The starting design is a 112-residue nanobody set against DNA polymerase subunit beta from an Acidobacteriota bacterium. Every structure and binding outcome here is a prediction, and nothing has been measured.

Target: MDALPPLIAGKLPEVRALCEKYHVKRLGVFGSVAKGTFDPERSDIDFVVEFDEDPTNTRYGWGGRLLAILSDLENVFGRKVDVVERRAIENPYFHQVLALTERPVYERTRAA

Starting design: EVQLVESGGGLVQAGGSLRLSCVASGITISHNFLAWYRQPPGNERDWVATIQYSRTDYADSVKGRFTVSRDNAKNTLYLQMNSLEPEDTATYYCWDKNNRIWGQGTLVTVSS

Modelled complex:
Amino acid sequence: MDALPPLIAGKLPEVRALCEKYHVKRLGVFGSVAKGTFDPERSDIDFVVEFDEDPTNTRYGWGGRLLAILSDLENVFGRKVDVVERRAIENPYFHQVLALTERPVYERTRAA
Amino acid sequence: EVQLVESGGGLVQAGGSLRLSCVASGITISHNFLAWYRQPPGNERDWVATIQYSRTDYADSVKGRFTVSRDNAKNTLYLQMNSLEPEDTATYYCWDKNNRIWGQGTLVTVSS
Repeated sequence: MDALPPLIAGKLPEVRALCEKYHVKRLGVFGSVAKGTFDPERSDIDFVVEFDEDPTNTRYGWGGRLLAILSDLENVFGRKVDVVERRAIENPYFHQVLALTERPVYERTRAA
Repeated sequence: EVQLVESGGGLVQAGGSLRLSCVASGITISHNFLAWYRQPPGNERDWVATIQYSRTDYADSVKGRFTVSRDNAKNTLYLQMNSLEPEDTATYYCWDKNNRIWGQGTLVTVSS
């Protein structure tokens, strides 16, 4: 499964704008969306996020940013989404799901 | 049955303190992304605080005054609210992001 579903691919400019707004370092999709088993009628879109270590001051910190980008992504896609923070995942099964299914959507480019 | 039940709301004078509780049943919340939200009268629901494991985060309007905590043995989420202001008047809700479940809310009224 090499390409993102048209639903996701058609919204990449909006997703990139949100990632820049919230200082996201990396954003991926995983689960049924990434494997091509996505059910357009029922499936949530599952994102995994990594924020910059030193985000600009906003109304929200790590938790507030996660909840805010979740809400904005729901508005962009017109459906329920879930956003999990990579550094908060401790469940070994969940790490296996990410390793098998995660597809990159956004990665911030920075100087070495 | 899975539910979250808030309690501890009430009427308090400005400058006072309250502690809210959110008891979970039918689920274990020990590793979940948990949050407090509040809905001021006639307004939308606003994020207040989050906790996951030992990590906490707060909206700027409550930093230094509110403390979120969790007692895993009691399966209970807490919000300690100090130095209350009339602007803190709202219905307070707990939320478990992992299970996508809200509590029913508990009303906090801060009089001047």

Numbering runs sequentially along each chain, without an antibody scheme. The binder's F33, in CDR1, lies against a helical stretch of the target at W62, G63, L66 and L67, and binder residues Y37, W47 and W95 also gather around L67. In CDR2, Y53 touches target E90, R55 forms a salt bridge with target E85, and T56 and D57 hydrogen-bond to the target around W62. In CDR3, K97 and R100 pair with target D82 and D44, respectively.

What happens when F33Y, T50S and R100Y alter all three CDRs at once?

Result: The candidate comes out far behind the starting design in the prediction. The changes add a hydroxyl to the ring lying on the target helix, trim a threonine that grazes it, and remove the charge that pairs with target D44. No reliable pose emerges, and the effects cannot be separated.

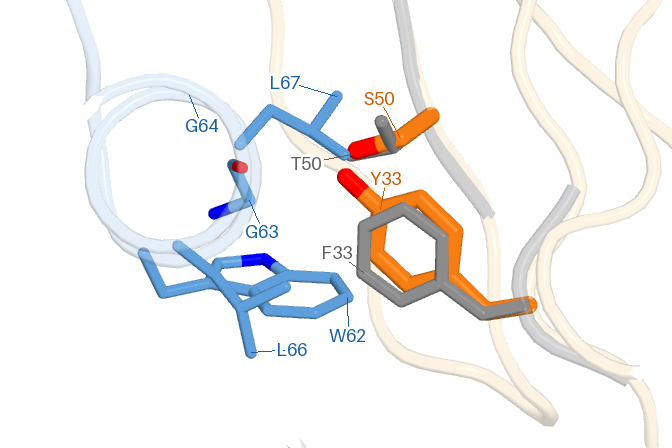
F33Y and T50S near target W62, G63, L66 and L67, with old side chains gray, new ones orange and target residues blue. Throughout, dashed lines are the polar contacts of just the one model drawn; a bond that most other predictions lack is treated as absent in the text.

How do R55S and D57Y in CDR2 fare alongside K97D in CDR3?

Result: Predicted affinity decreases sharply, and the binder cannot be placed with confidence. Serine cannot keep the salt bridge to target E85, tyrosine replaces a compact hydrogen-bond acceptor, and aspartate brings a negative charge where lysine pairs with target D82. Any of these could contribute.

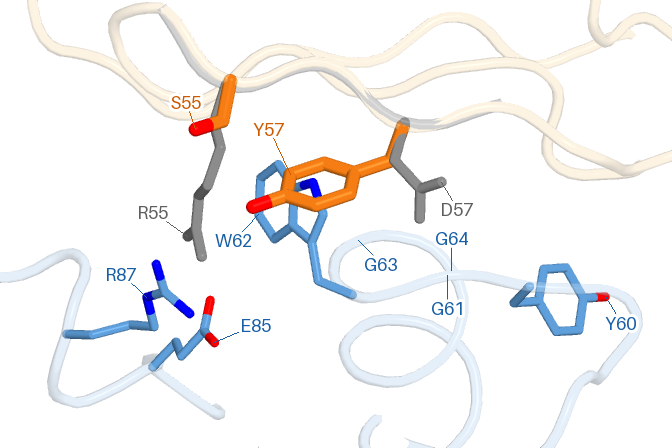
D57Y and R55S with target Y60 through G64, E85 and R87.

What does D57L do on its own?

Result: It comes out far behind in the prediction, with no dependable pose. The binder's D57 hydrogen-bonds to the target backbone from G61 through G64. Leucine's side chain cannot make those bonds, and it probably puts nonpolar bulk against groups that need a polar partner or water.

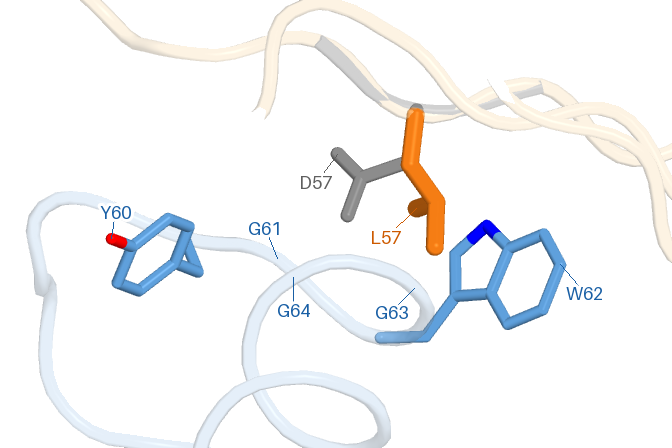
D57L beside target G61, W62, G63 and G64.

What is the effect of F33Q in CDR1?

Result: There is a large decrease in predicted affinity. Phenylalanine offers a broad nonpolar face to target W62, L66 and L67, which flexible, polar glutamine would presumably cover poorly. The new pose is too uncertain to confirm this.

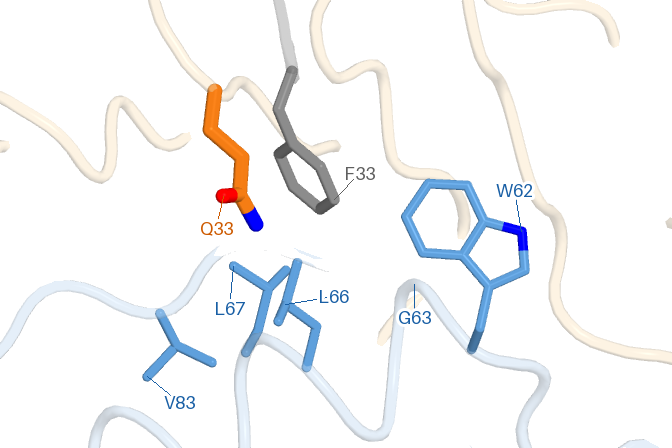
F33Q among target W62, G63, L66, L67 and V83.

What if Q52S, Y53G and R55S shrink three CDR2 side chains?

Result: The candidate comes out behind in the prediction. Neither serine holds a steady contact, G53 only brushes target E90, and the salt bridge to target E85 disappears. Binder T56 also loses its bond to target W62, while R100 switches from target D44 to E74. The smaller side chains seem to loosen CDR2's hold.

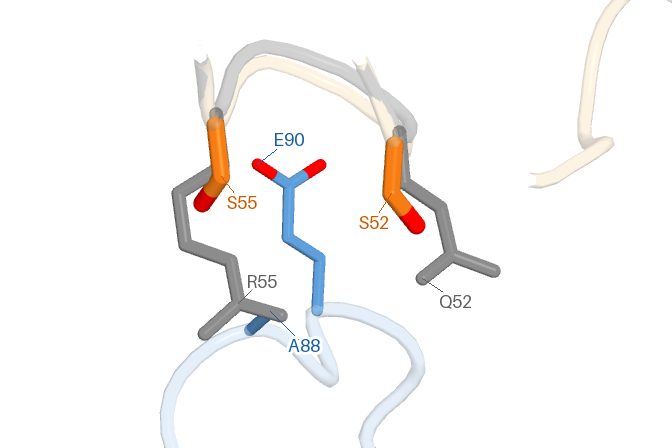
R55S and Q52S with target A88 and E90.

How does the design respond to D57G?

Result: Predicted affinity decreases. Glycine gives up aspartate's hydrogen bonds and merely grazes target G61. Binder T50 gains contact with target G63, but the links from R55 to target E85 and from T56 to target W62 are lost. The setback is milder than with leucine, perhaps because glycine adds no bulk.

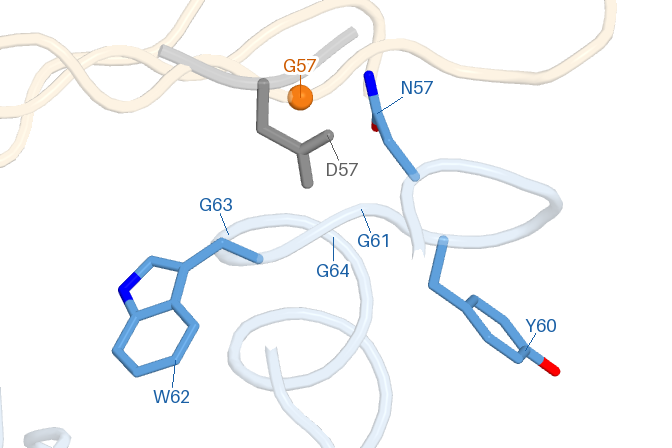
D57G near target N57 and Y60 through G64.

What comes of putting a ring into CDR2 with R55Y?

Result: The candidate falls far behind the starting design in the prediction. Arginine both leans on target W62 and pairs with target E85. Tyrosine might manage the packing but lacks the charge, a plausible explanation in the absence of a trustworthy pose.

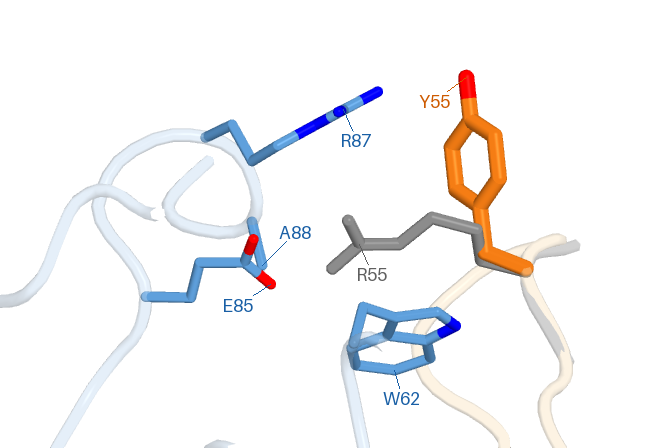
R55Y with target W62, E85, R87 and A88.

What happens when T50V, Y53L and D57G are combined in CDR2?

Result: Predicted affinity increases, and this becomes the best design so far, with all three changes carried forward. V50 rests against target W62, G63 and L67, which threonine only skims, and L53 meets target A88 and I89 where tyrosine touches E90. G57 makes only faint contact with target W62.

The pose also shifts. Binder Q52 gains a hydrogen bond to the backbone of target V83 and contact with V84, while F33 leaves target W62 and G63. Since D57G alone is unfavorable, the new nonpolar contacts may outweigh its cost, or glycine may suit the shifted pose. No single change can take the credit.

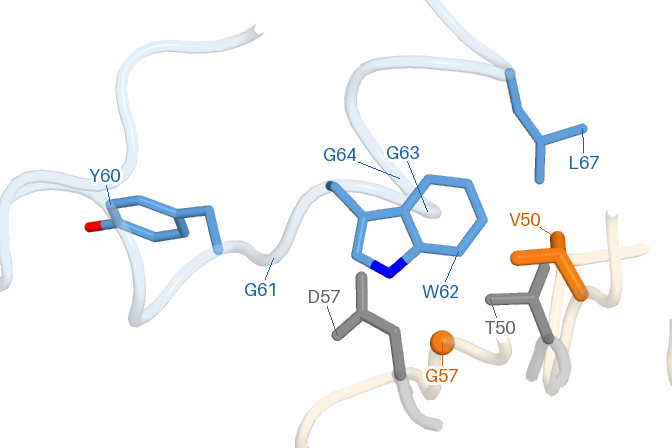
D57G and T50V with target Y60 through G64 and L67.

On this new background, what do S54K, G57S and R100D do?

Result: Predicted affinity is essentially unchanged, and the changes are not kept. K54 still touches target E90 but loses serine's hydrogen bonds to it and to A88, while S57 gains one to the backbone of target G63. Binder position 100 trades a salt bridge with target E74 for one with K80. Gains and losses may cancel.

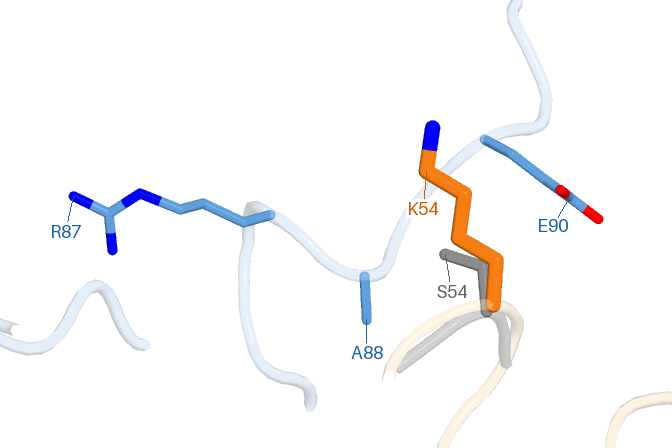
S54K beside target R87, A88 and E90.

Where does L53A, in CDR2, leave the design?

Result: It comes out far behind the best design so far in the prediction. Alanine touches target E90 in place of A88 and I89, and binder Q52 loses its hold on target V83 and V84. Leucine's reach appears to help seat this whole part of the loop.

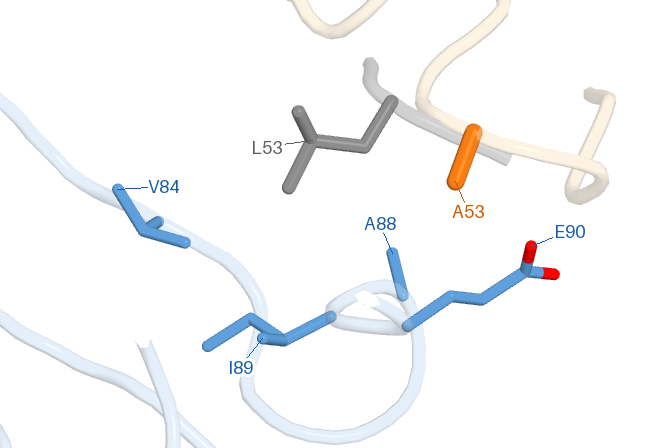
L53A with target V84, A88, I89 and E90.

How do the CDR2 changes Q52N, S54N and T56I play out?

Result: Predicted affinity decreases greatly. N52 still touches target W62 but lacks glutamine's hydrogen bonds to the backbone of target V83 and E85, possibly because it is a carbon shorter. N54 and I56 make no lasting contact, giving up bonds to target A88, E90 and W62. The cost may be shared among the three.

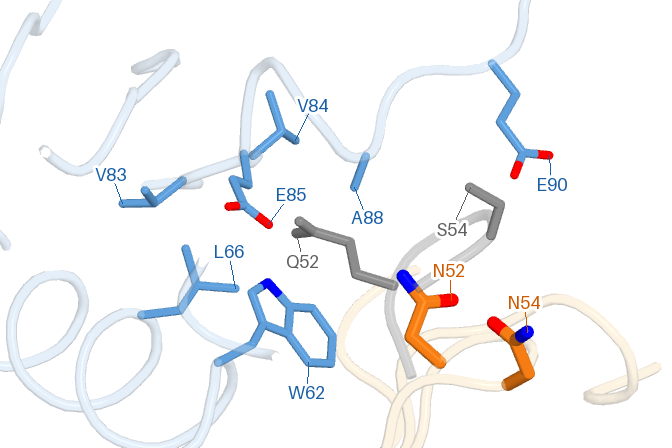
Q52N and S54N with target W62, V83, V84, E85, A88 and E90.

What if L53E introduces an acid into CDR2?

Result: The prediction puts this candidate far behind. The glutamate leaves leucine's nonpolar spot on target A88 and I89 and sits near target E90, where like charges probably repel. Binder Q52 also loses its bonds to the target strand, echoing the disturbance seen with alanine.

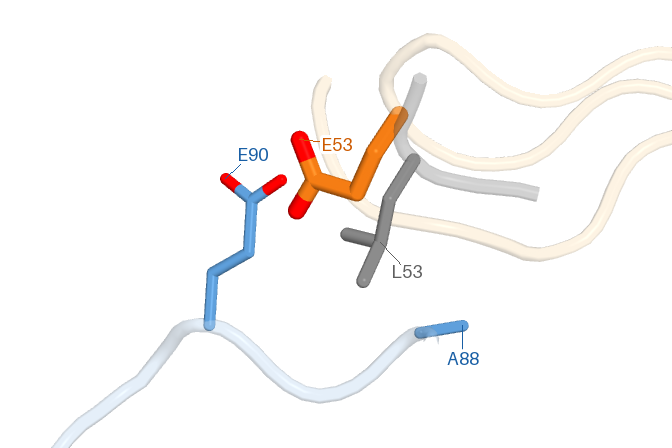
L53E near target A88 and E90.

What does F33Y do when made alone?

Result: Predicted affinity decreases steeply. In the best design so far, F33 nestles against target L66 and L67. Tyrosine adds only a hydroxyl, suggesting that this nonpolar site lacks room or a bonding partner for it, though no pose is firm enough to tell.

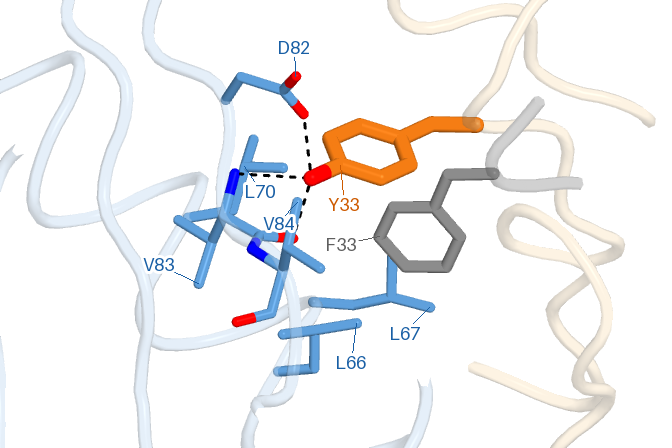
F33Y with target L66, L67, L70 and D82 through V84.

How does a set of hydrophobic replacements, F33L, V50F and R55W, compare?

Result: It lands far behind in the prediction, without a credible pose. Leucine removes the ring beside target L66 and L67, phenylalanine may crowd the helix where valine fits, and tryptophan forfeits the salt bridges that R55 now makes with target E53 and E85. Their separate costs are unknown.

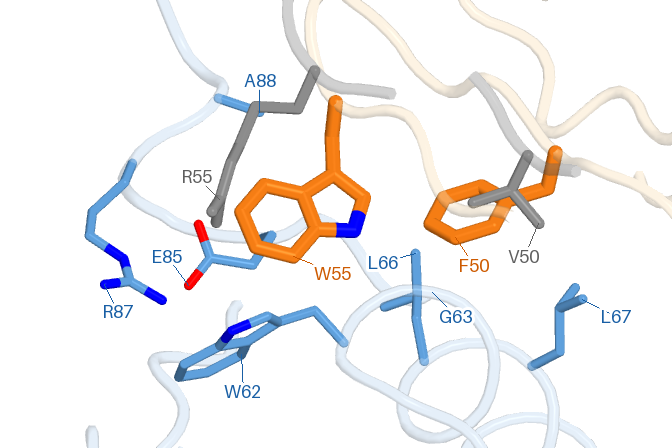
R55W and V50F with target W62, G63, L67, E85 and R87.

What follows from L53I and T56S in CDR2, together with K97E in CDR3?

Result: A large decrease in predicted affinity follows. I53 keeps the contacts with target A88 and I89, but S56 loses the backbone bond to target W62, and binder R55 parts from target E53. E97 still touches target L70, yet now faces lysine's former partners, target E74 and D82, with a like charge. That reversal is a likely cause, although it is not tested alone.

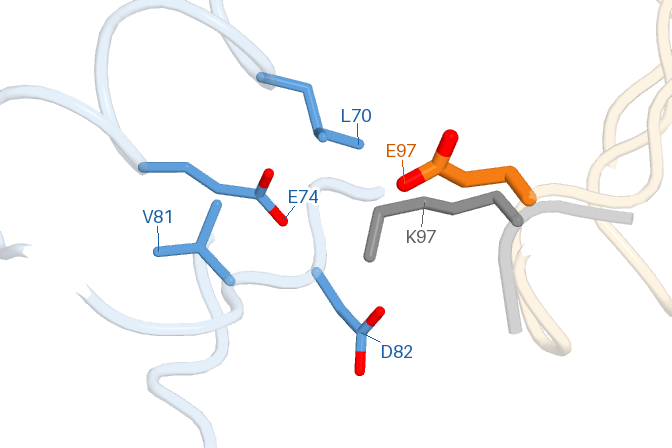
K97E among target L70, E74, V81 and D82.

What happens when Q52K adds a positive charge to CDR2?

Result: The candidate comes out far behind in the prediction, and its placement is uncertain. Glutamine's amide can both donate and accept hydrogen bonds, which suits the backbone of target V83 and E85. Lysine's side chain is longer and only donates, so it probably cannot reproduce that pairing.

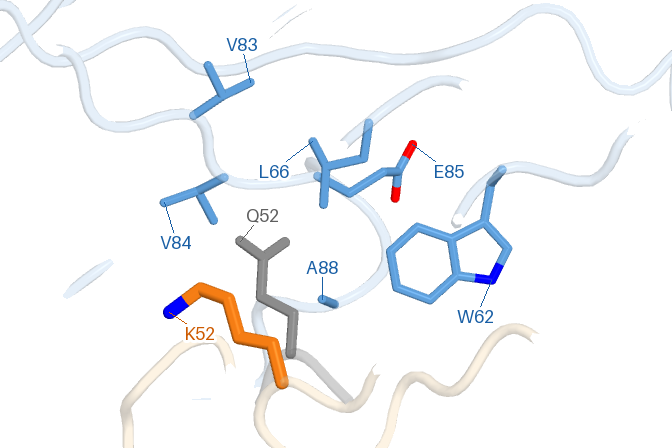
Q52K with target W62, L66, V83, V84 and E85.

How do L53E, R55P and K97H fare as a group?

Result: Predicted affinity decreases by a wide margin, and no convincing pose is found. L53E is already costly alone. Proline additionally removes the salt bridges to target E53 and E85 and constrains CDR2, while the shorter, mostly neutral histidine is unlikely to replace lysine between target E74 and D82.

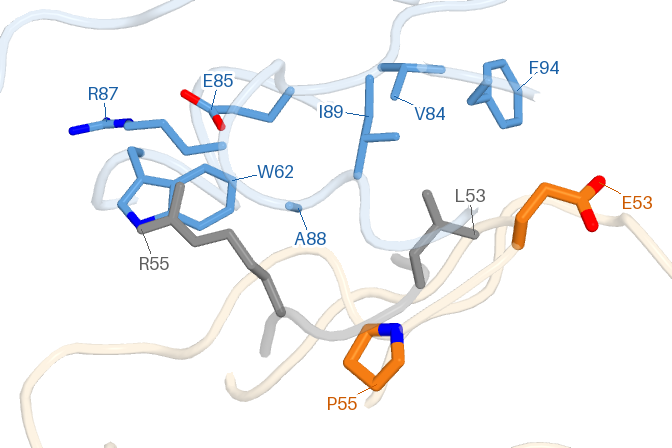
R55P and L53E with target W62, E85, R87, A88, I89 and F94.

What is the effect of S54V in CDR2?

Result: The candidate comes out ahead in the prediction, and the change is kept. Valine gives up serine's hydrogen bond to target E90 but lies against both A88 and E90, with its own backbone bonded to that of A88. Neighboring binder residue L53 now reaches target F94 as well. The added packing plausibly outweighs the lost polar contact.

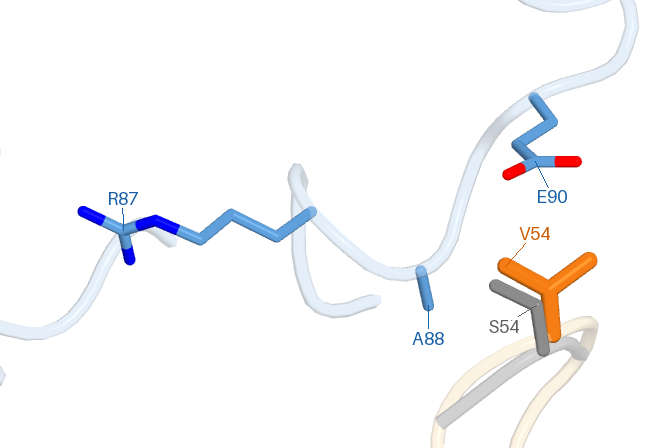
S54V beside target R87, A88 and E90.

With V54 next door in the binder, what does R55Y do?

Result: Predicted affinity again decreases sharply, leaving no reliable pose. Arginine lies along target W62, R87 and A88 and pairs with target E53 and E85. Tyrosine would relieve the like-charge contact with R87, but the salt bridges appear to matter more.

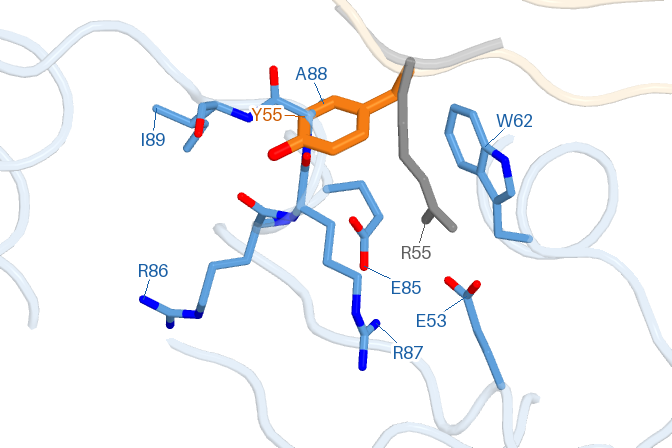
R55Y with target E53, W62, E85, R87 and A88.

The best design overall carries T50V, Y53L, S54V and D57G, all in CDR2. It comes out far ahead of the starting design in the prediction, and its interface is modelled with moderate confidence.

Final design: EVQLVESGGGLVQAGGSLRLSCVASGITISHNFLAWYRQPPGNERDWVAVIQLVRTGYADSVKGRFTVSRDNAKNTLYLQMNSLEPEDTATYYCWDKNNRIWGQGTLVTVSS

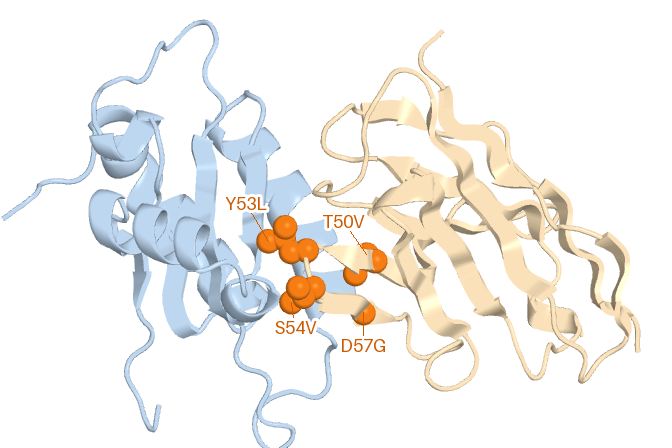
The whole final complex, with the target pale blue, the binder pale orange and side chains that differ from the start as orange spheres.

What, then, does this target want from a binder? The predictions favor nonpolar side chains of fitting size on two patches. The target helix from W62 to L67 takes the binder's F33, W47, V50 and W95, while the region around target A88, I89 and F94 takes L53, with V54 alongside. Between the patches, binder Q52 supplies an amide that reaches the target strand, and T56 holds a backbone bond to target W62. Glycine at binder position 57 is favored only in company with V50 and L53.

The predictions also favor long, positive side chains facing the target's acids: R55 toward target E53 and E85, and probably K97 toward target E74 and D82, although K97 is only ever changed with other residues. Binder position 100 looks more tolerant. On the binder, the predictions argue against polar additions at 33, a shorter or charged side chain at 52, a tiny or acidic one at 53, an aromatic ring in place of R55, and an acid at 97.